# An antibody Fv against a DUF3047 domain-containing protein

The target was a DUF3047 domain-containing protein: MKIHSLVLAGAIALPVQHDANWQLLEYSRLEANQVTFSEAGMMVTVDQSASPIIYPLENPKTVAKVTVTGNLSNLLKVPAASQGQKGSDDFSLKIGLVVAGDKTLNGFQKMFSAKWIRKLFELAPDGVGVEKIYFLTAVQNQGLLGQQRQHPLSDLIYENNVWLLDKTGDFDLTYSLEKPQKVIAIWLSIDGDDTRSNYTTTINSLVLEG

The starting Fv, numbered sequentially along each chain: VH: DVQLQESGPGLVKPSQSLSLTCSVTGYKINDLTEDNWIRQFPGNKLEWMGYIENIGFDLYNPSLKNRVSITRDTSKNQFFLKLNSVTAEDTARYYCTRTEEKFMYWGQGTLVTVSA VL: DIVMTQSQKFMSTSVGDRVSITCKASQNIGRYVAWYQQKPGQSPKLLIYSHSQRHTGVPDRFTGSGSGTDFTLTINNMKSEDLADYFCQQLYNPPETFGAGTKLELK

Co-folded model of the target and the binder:
Amino acid sequence: MKIHSLVLAGAIALPVQHDANWQLLEYSRLEANQVTFSEAGMMVTVDQSASPIIYPLENPKTVAKVTVTGNLSNLLKVPAASQGQKGSDDFSLKIGLVVAGDKTLNGFQKMFSAKWIRKLFELAPDGVGVEKIYFLTAVQNQGLLGQQRQHPLSDLIYENNVWLLDKTGDFDLTYSLEKPQKVIAIWLSIDGDDTRSNYTTTINSLVLEG
Amino acid sequence: DVQLQESGPGLVKPSQSLSLTCSVTGYKINDLTEDNWIRQFPGNKLEWMGYIENIGFDLYNPSLKNRVSITRDTSKNQFFLKLNSVTAEDTARYYCTRTEEKFMYWGQGTLVTVSA
Amino acid sequence: DIVMTQSQKFMSTSVGDRVSITCKASQNIGRYVAWYQQKPGQSPKLLIYSHSQRHTGVPDRFTGSGSGTDFTLTINNMKSEDLADYFCQQLYNPPETFGAGTKLELK
């Protein structure tokens, strides 16, 4: 039986049970995560490792709400309140919405920009640019919840700590965006290289609603 | 006006580490910044050693067999090269470069001699 | 590693000549080639990127061409200030290797 993405009144369910069009961005000096797919969903196994997992949408979608369900096997080895700081820049779940915009790469930039920059701009359809990656972030400390940050070294990375994920086991997380965003891809980050953490995040469902 | 200047010891003994600093004036690091180290051997051969990009991802020439690291101090607008376990074959002129939106900038290069 | 071969180490030329410097990649690298000029005592200077695009400030007598494995830098109406070493570099796959260089000399 083939499983297809569900379309529910302006909703898209990403195909987390199959290795459909998911793309792994590997860093040459970092261990990559192990990513497997099953009826239980996408299992991302972190062994002091990191790698973004990217899904280009076939067509841009206006997104106002994101729902993710899954399971977390272990908490990160991160000191309280220091998550996101240098040396502790790991999160068990960051759902990046790649937002359409006006920025494009010129010919010089296409040749000389960093690998993640080139990949990011390749996700945009012809005639469409990029604004940012808007990360919906799960944090392990309640004091970090609600913090929003422009990354200090990048105009393209915006982080919003929208979820508390401070317990192992099943999670069911929903966030309504303050305003709808035109999304061209999903950029998942599930990291453990800074904190030297070992865990598995399983994503059972990931739904984008307009 | 952007300028790059390499600094560090001009003479290093075999088996020691080579450490260089690239000091940048003018332009601050942004998304499109990529900082490289390139060396030029006697006889003019150029070798790309590696880079560090704006958010800290680095990449190295495998020929350097993990002897190399490139790091950055963004508050000082500087980036650094460390090359461990040097030999006479590491004698070269070392250049730092920065690329950004539309331009590539090169330092003047600094000669490093590895000799007993 | 991708090897970039510049088969001519030296080329003799005269002011006013049309000069062509070649570079061959050991595999298909599409258009991911840059060309550099280096004058004695100076750092390399980017001339051409993406096989044929001139960098800012580079005179239009410098042109780049080719794709795949075979690339050419052409200097039309050679001038005395063009006497230099010329290097190609591939940026298709790390390590971002250079050719060995071609030195232009007066005959």

All structures and binding outcomes here were predicted by computer, and none was measured.

## The CDR-H1 loop

Introducing VH Leu32→Phe + VH Met104→Gln gave an improvement in predicted binding. The leucine had rested against target Gln109, whereas the phenylalanine also reached Leu105, Ile117 and Phe121. In CDR-H3, Gln104 only grazed target Phe112, where the methionine had been well seated. The larger ring probably filled a hydrophobic patch, though the two mutations were not separated. This variant became the running best.

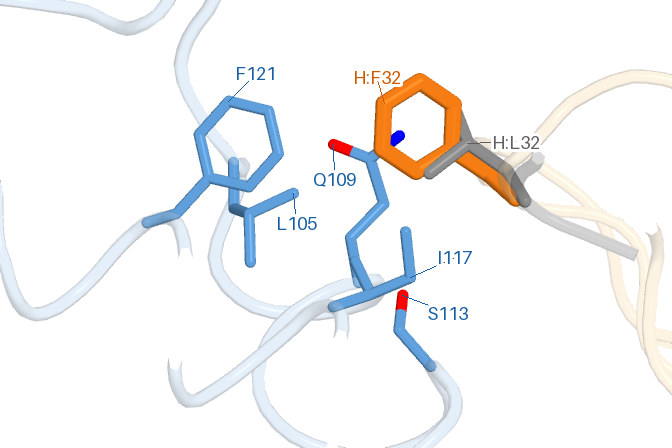
VH Leu32→Phe, with the old side chain gray, the new one orange, and target Leu105, Gln109, Ile117 and Phe121 blue. In every panel, a dashed line is a polar contact in that particular model; the text follows the consensus of the predictions, so the two can differ.

In modelled binding, the VH Glu34→Leu variant was improved. The glutamate had merely brushed target Phe112, Ser113 and Ala114, while the leucine settled against Ala114. A carboxylate is costly to bury without a partner, so a nonpolar side chain likely suited this spot better. Leu34 was carried forward.

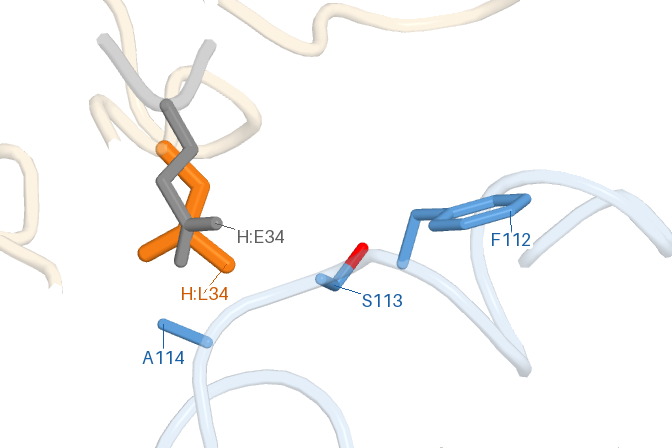
VH Glu34→Leu beside target Phe112, Ser113 and Ala114.

The VH Asp31→Leu + VH Phe32→Leu mutations severely compromised predicted affinity. Asp31 had hydrogen-bonded to target Ser154 and the backbone of Asp155 and Leu156, despite the nearby negative charge of Asp155. Leucine could make none of those bonds and retained only contact with Leu156. VH Leu32 still reached target Leu105, Gln109 and Ile117, so the aspartate was the likelier loss, although removing the ring may have contributed. Neither mutation was kept.

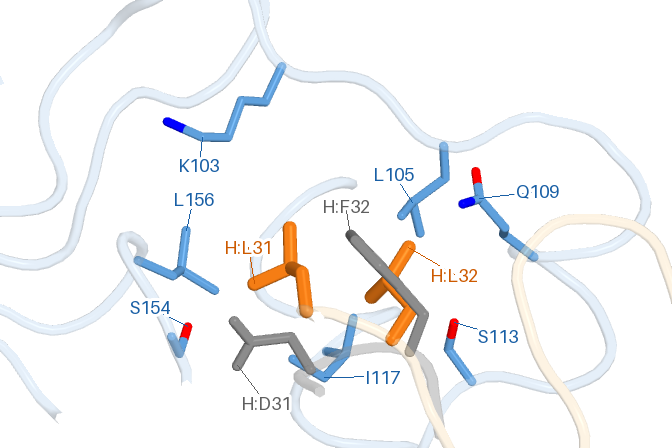
VH Asp31→Leu + VH Phe32→Leu with target Leu105, Gln109, Ile117, Ser154 and Leu156.

## CDR-H2 and CDR-H3

When VH Leu59→Asp + VH Glu101→Asn + VH Lys102→Asp were introduced, the complex was predicted to be tighter. Leu59 had simply leaned on target Ser28. The aspartate hydrogen-bonded to that serine's side chain and backbone, touched Tyr27 and formed a salt bridge with Lys115.

In CDR-H3, the backbone hydrogen bond from position 101 moved from target Asn106 to Gln109, position 102 stayed peripheral, and VH Thr99 gained a bond to the backbone of target Phe112. The polar network around Asp59 seemed the best explanation, though it was never tested alone. All three mutations entered the running best.

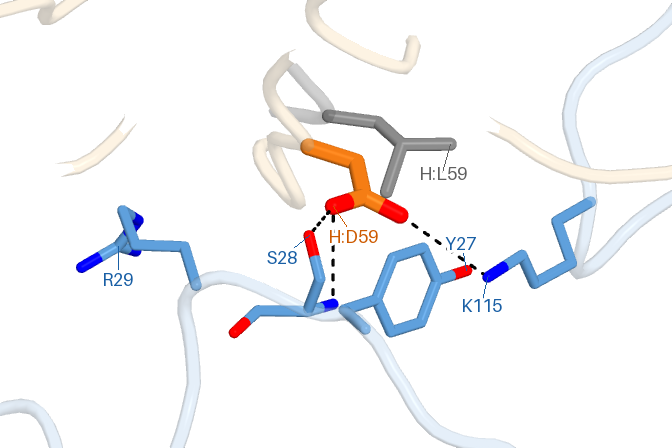
VH Leu59→Asp among target Tyr27, Ser28, Arg29 and Lys115.

With VH Tyr51→Asp + VH Asn101→Lys in place, the Fv was expected to bind about the same. Tyr51 had only skimmed target Tyr27 and Lys115, so little was lost when the aspartate made no steady contact. Lys101 preserved the bond to target Gln109, which used the binder's backbone. The running best stood.

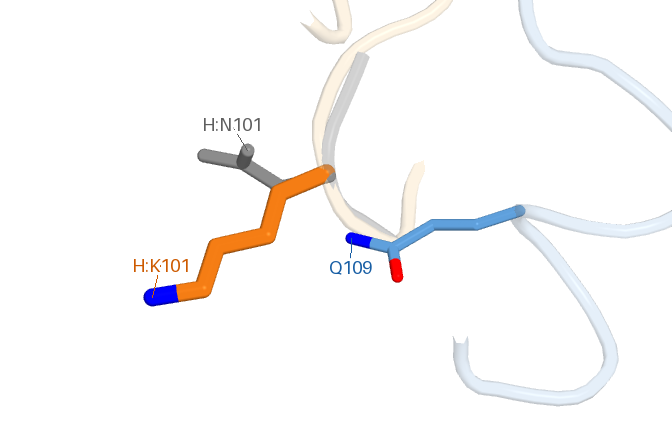
VH Asn101→Lys beside target Gln109.

## VL and VH around target Phe108, Met111 and Tyr27

Introducing VL Val33→Leu + VL Gln53→Thr gave no real shift in predicted binding. Both valine and leucine lay at the fringe of target Met111, and neither residue at VL position 53 steadily engaged the target. The mutations were dropped.

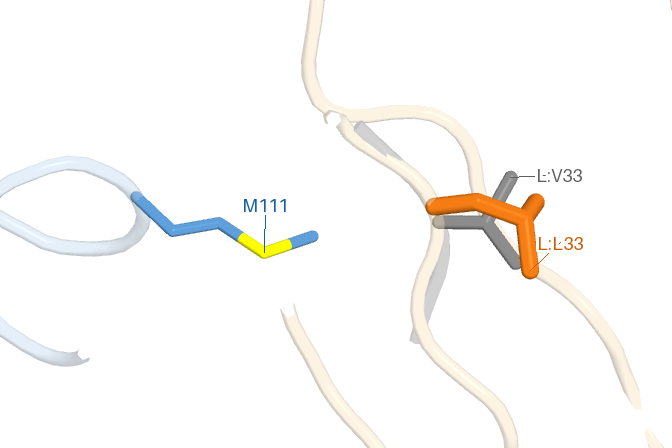
VL Val33→Leu near target Met111.

In computed binding, the VH Phe57→Leu + VH Asn101→Ser variant was essentially unchanged. Leucine kept the phenylalanine's contact with target Tyr27 but lost Leu30, suggesting that a smaller hydrophobe sufficed. The hydrogen bonds from VH position 101 to target Gln109 and from VH Thr99 to target Phe112 also disappeared, apparently at little cost. The variant was not adopted.

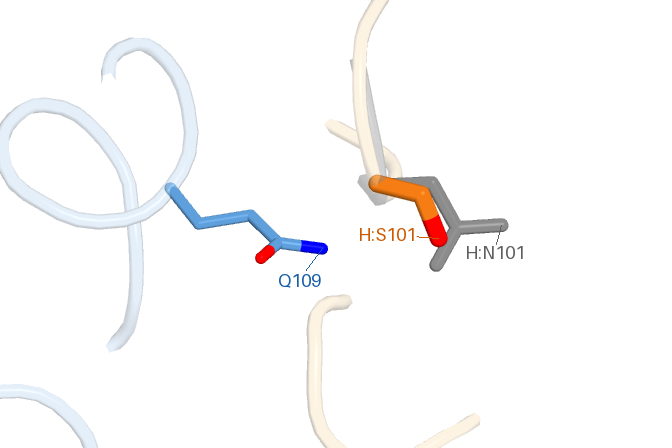
VH Asn101→Ser near target Gln109.

The VH Phe57→His + VL Ser50→Asn mutations sharply reduced predicted affinity, and the Fv docked differently. Histidine lost the contacts with target Tyr27 and Leu30. At VL position 50, where serine had grazed target Met111, asparagine bonded to the backbone of Phe112. The more polar ring may have suited the Tyr27 patch poorly, but the asparagine could also have driven the rearrangement. Both were discarded.

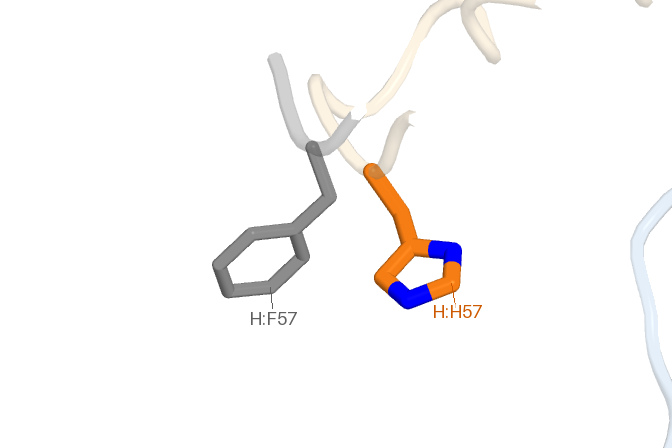
VH Phe57→His, with the old binder laid onto the new pose and no target residue close enough to draw.

When VH Glu100→Asp + VH Phe103→Ser + VL Glu96→Tyr were introduced, the modelled complex was about as tight as before. Both VH positions remained marginal to target Phe108. The tyrosine just reached target Arg118, to which VL Leu91 gained a backbone hydrogen bond, while VH Thr99 lost its bond to target Phe112. These exchanges were either minor or cancelled out, and the running best stayed.

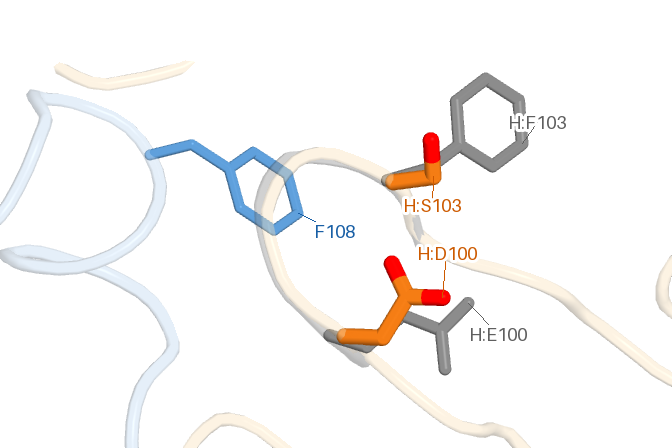
VH Glu100→Asp + VH Phe103→Ser near target Phe108.

With VH Asp102→Gln + VL His55→Leu in place, expected binding was much the same. Position 102 still hardly met target Asn106 and Phe108, suggesting that its charge mattered little. Leucine lay against target Phe108 as the histidine had. Neither mutation was retained.

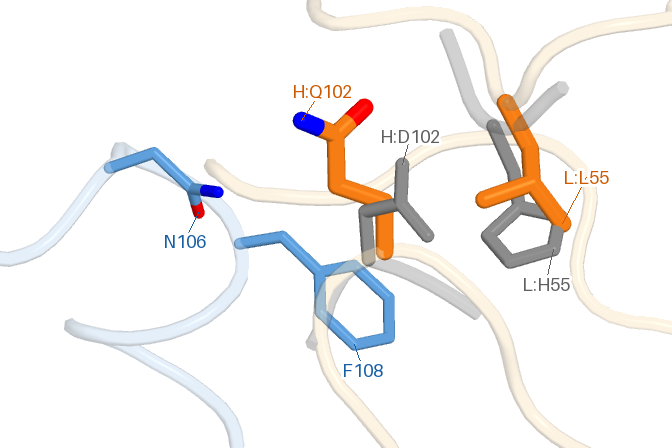
VH Asp102→Gln + VL His55→Leu with target Asn106 and Phe108.

## Around target Trp116, Phe112 and Arg29

Introducing VH Ile55→Pro + VL Tyr49→Phe gave a steep decline in predicted binding, along with a different pose. Ile55 had nestled against target Trp116, His151 and Ile157, whereas proline had no stable contact. VL Phe49 kept target Phe112 but lost Phe108. Proline may have both removed hydrophobic packing and distorted CDR-H2, although the missing tyrosine hydroxyl could not be ruled out as a cause. The pair was dropped.

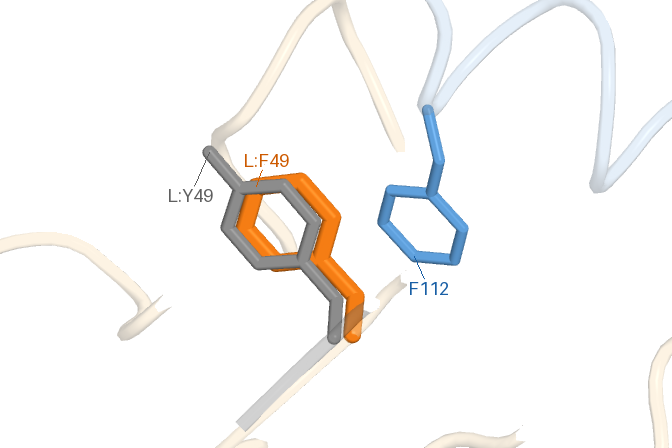
VL Tyr49→Phe beside target Phe112, with the old binder laid onto the new pose.

In predicted binding, the VH Asn101→Thr variant was effectively unchanged. Threonine made the same backbone hydrogen bond to target Gln109, supporting the idea that the side chain here counted for little. Asn101 stayed.

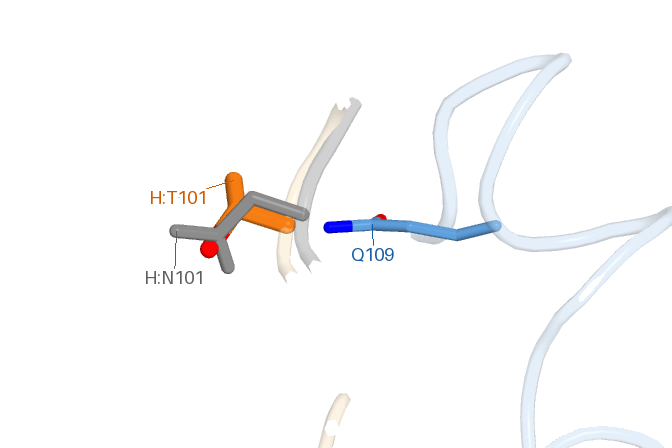
VH Asn101→Thr beside target Gln109.

The VH Ile55→Ser + VL Val33→Thr mutations greatly compromised computed affinity. The small, polar serine lost contact with target Trp116, His151 and Ile157. Elsewhere, VH Glu53 let go of target Tyr27, and VH Asp31 of target Ile117. Since VL position 33 gave up only a glancing contact with target Met111, losing the isoleucine was the more plausible cause. Neither mutation was carried forward.

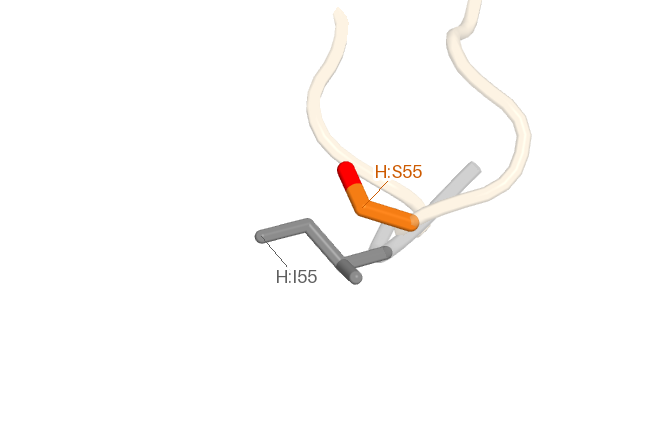
VH Ile55→Ser, with the old binder laid onto the new pose and no target residue near enough to draw.

When VH Asn30→Pro + VH Asp58→Glu + VL Leu91→Val were introduced, the complex was predicted to be weaker. Proline lost a faint contact with target Leu153, and glutamate preserved the salt bridge to target Arg29. Valine kept target Met111 and gained a backbone bond to Arg118, but no longer reached Phe112. VH Glu53 also lost target Tyr27. Reduced cover over Phe112 or a constrained CDR-H1 could have been responsible, but the contacts did not settle which. The running best was retained.

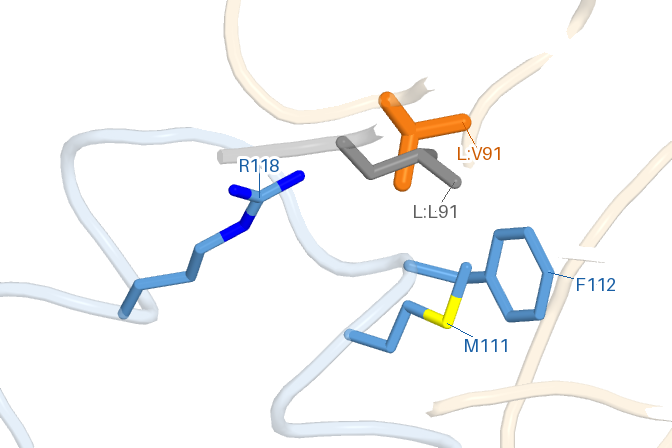
VL Leu91→Val with target Met111, Phe112 and Arg118.

## CDR-L1 and the neighbouring framework

With VL Tyr32→Pro in place, the Fv was expected to bind about equally well. The tyrosine had rested on target Met111, which proline scarcely reached, so that contact appeared dispensable. The mutation was not kept.

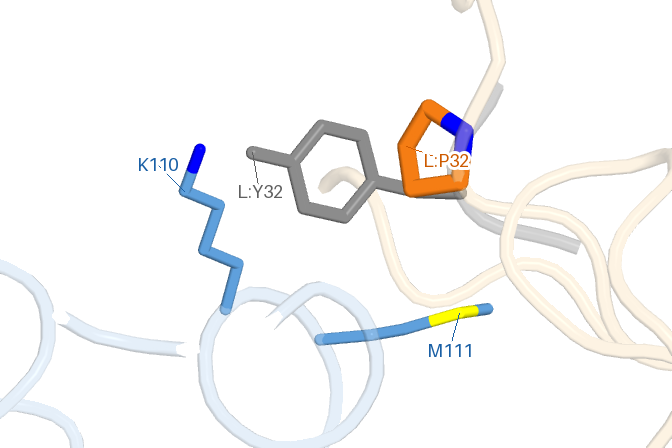
VL Tyr32→Pro near target Lys110 and Met111.

Introducing VL Tyr32→Glu + VL Tyr49→His gave no appreciable shift in predicted binding. Glutamate still lay against target Met111, histidine maintained contact with target Phe108 and Phe112, and VL Leu46 picked up Phe108. Another ring could apparently stand in at position 49, but the running best was not displaced.

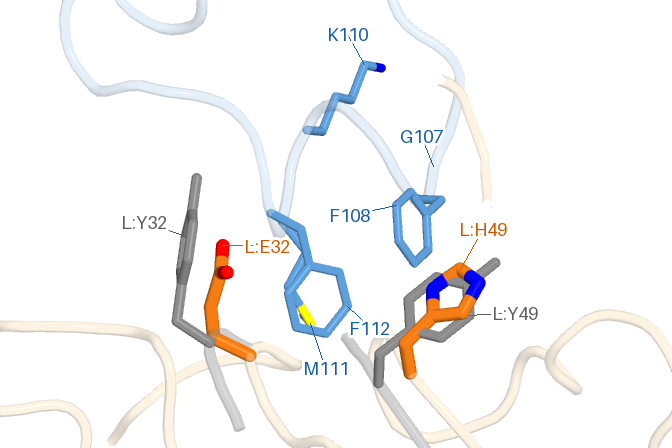
VL Tyr32→Glu + VL Tyr49→His with target Phe108, Lys110, Met111 and Phe112.

## The whole interface

The best design overall carried VH Leu32→Phe + Glu34→Leu + Leu59→Asp + Glu101→Asn + Lys102→Asp + Met104→Gln, with VL unchanged. It was predicted to bind far better than the starting Fv, through a confidently modelled interface.

Its sequence: VH: DVQLQESGPGLVKPSQSLSLTCSVTGYKINDFTLDNWIRQFPGNKLEWMGYIENIGFDDYNPSLKNRVSITRDTSKNQFFLKLNSVTAEDTARYYCTRTENDFQYWGQGTLVTVSA VL: DIVMTQSQKFMSTSVGDRVSITCKASQNIGRYVAWYQQKPGQSPKLLIYSHSQRHTGVPDRFTGSGSGTDFTLTINNMKSEDLADYFCQQLYNPPETFGAGTKLELK

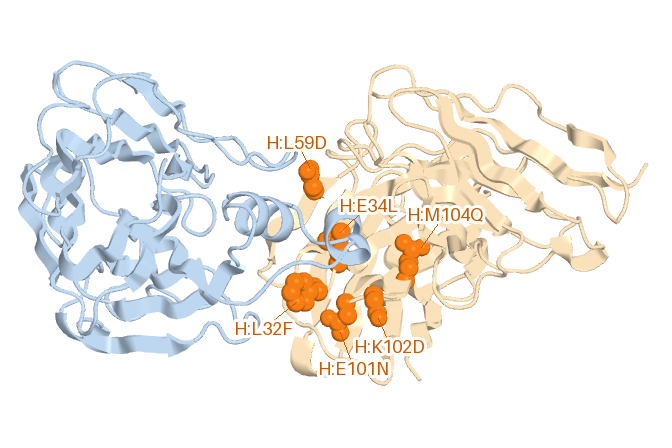
The whole final complex, with the target pale blue, the binder pale orange and side chains that differ from the start as orange spheres.

The predictions favored hydrophobic side chains against the target's helical stretch: phenylalanine at VH 32 by target Leu105 and Ile117, leucine at VH 34 on Ala114, and isoleucine at VH 55 against Trp116 and nearby Ile157. At the target's loops, they favored aspartates at VH 31, bonding to target Ser154 through Leu156, and at VH 59, joining target Ser28 and Lys115. The best design also kept an acid at VH 58 for target Arg29, a hydrophobe at VH 57 for Tyr27, and a ring at VL 49 and leucine at VL 91 around Phe112. Of these preferences, only VH Leu34 was isolated by a single mutation.

VH 101 and 102 and VL 32 tolerated varied side chains. The changes to avoid, each inferred from combined mutations, were removing the carboxylate at VH 31, placing proline or serine at VH 55, making VH 57 polar and, less certainly, shortening VL Leu91.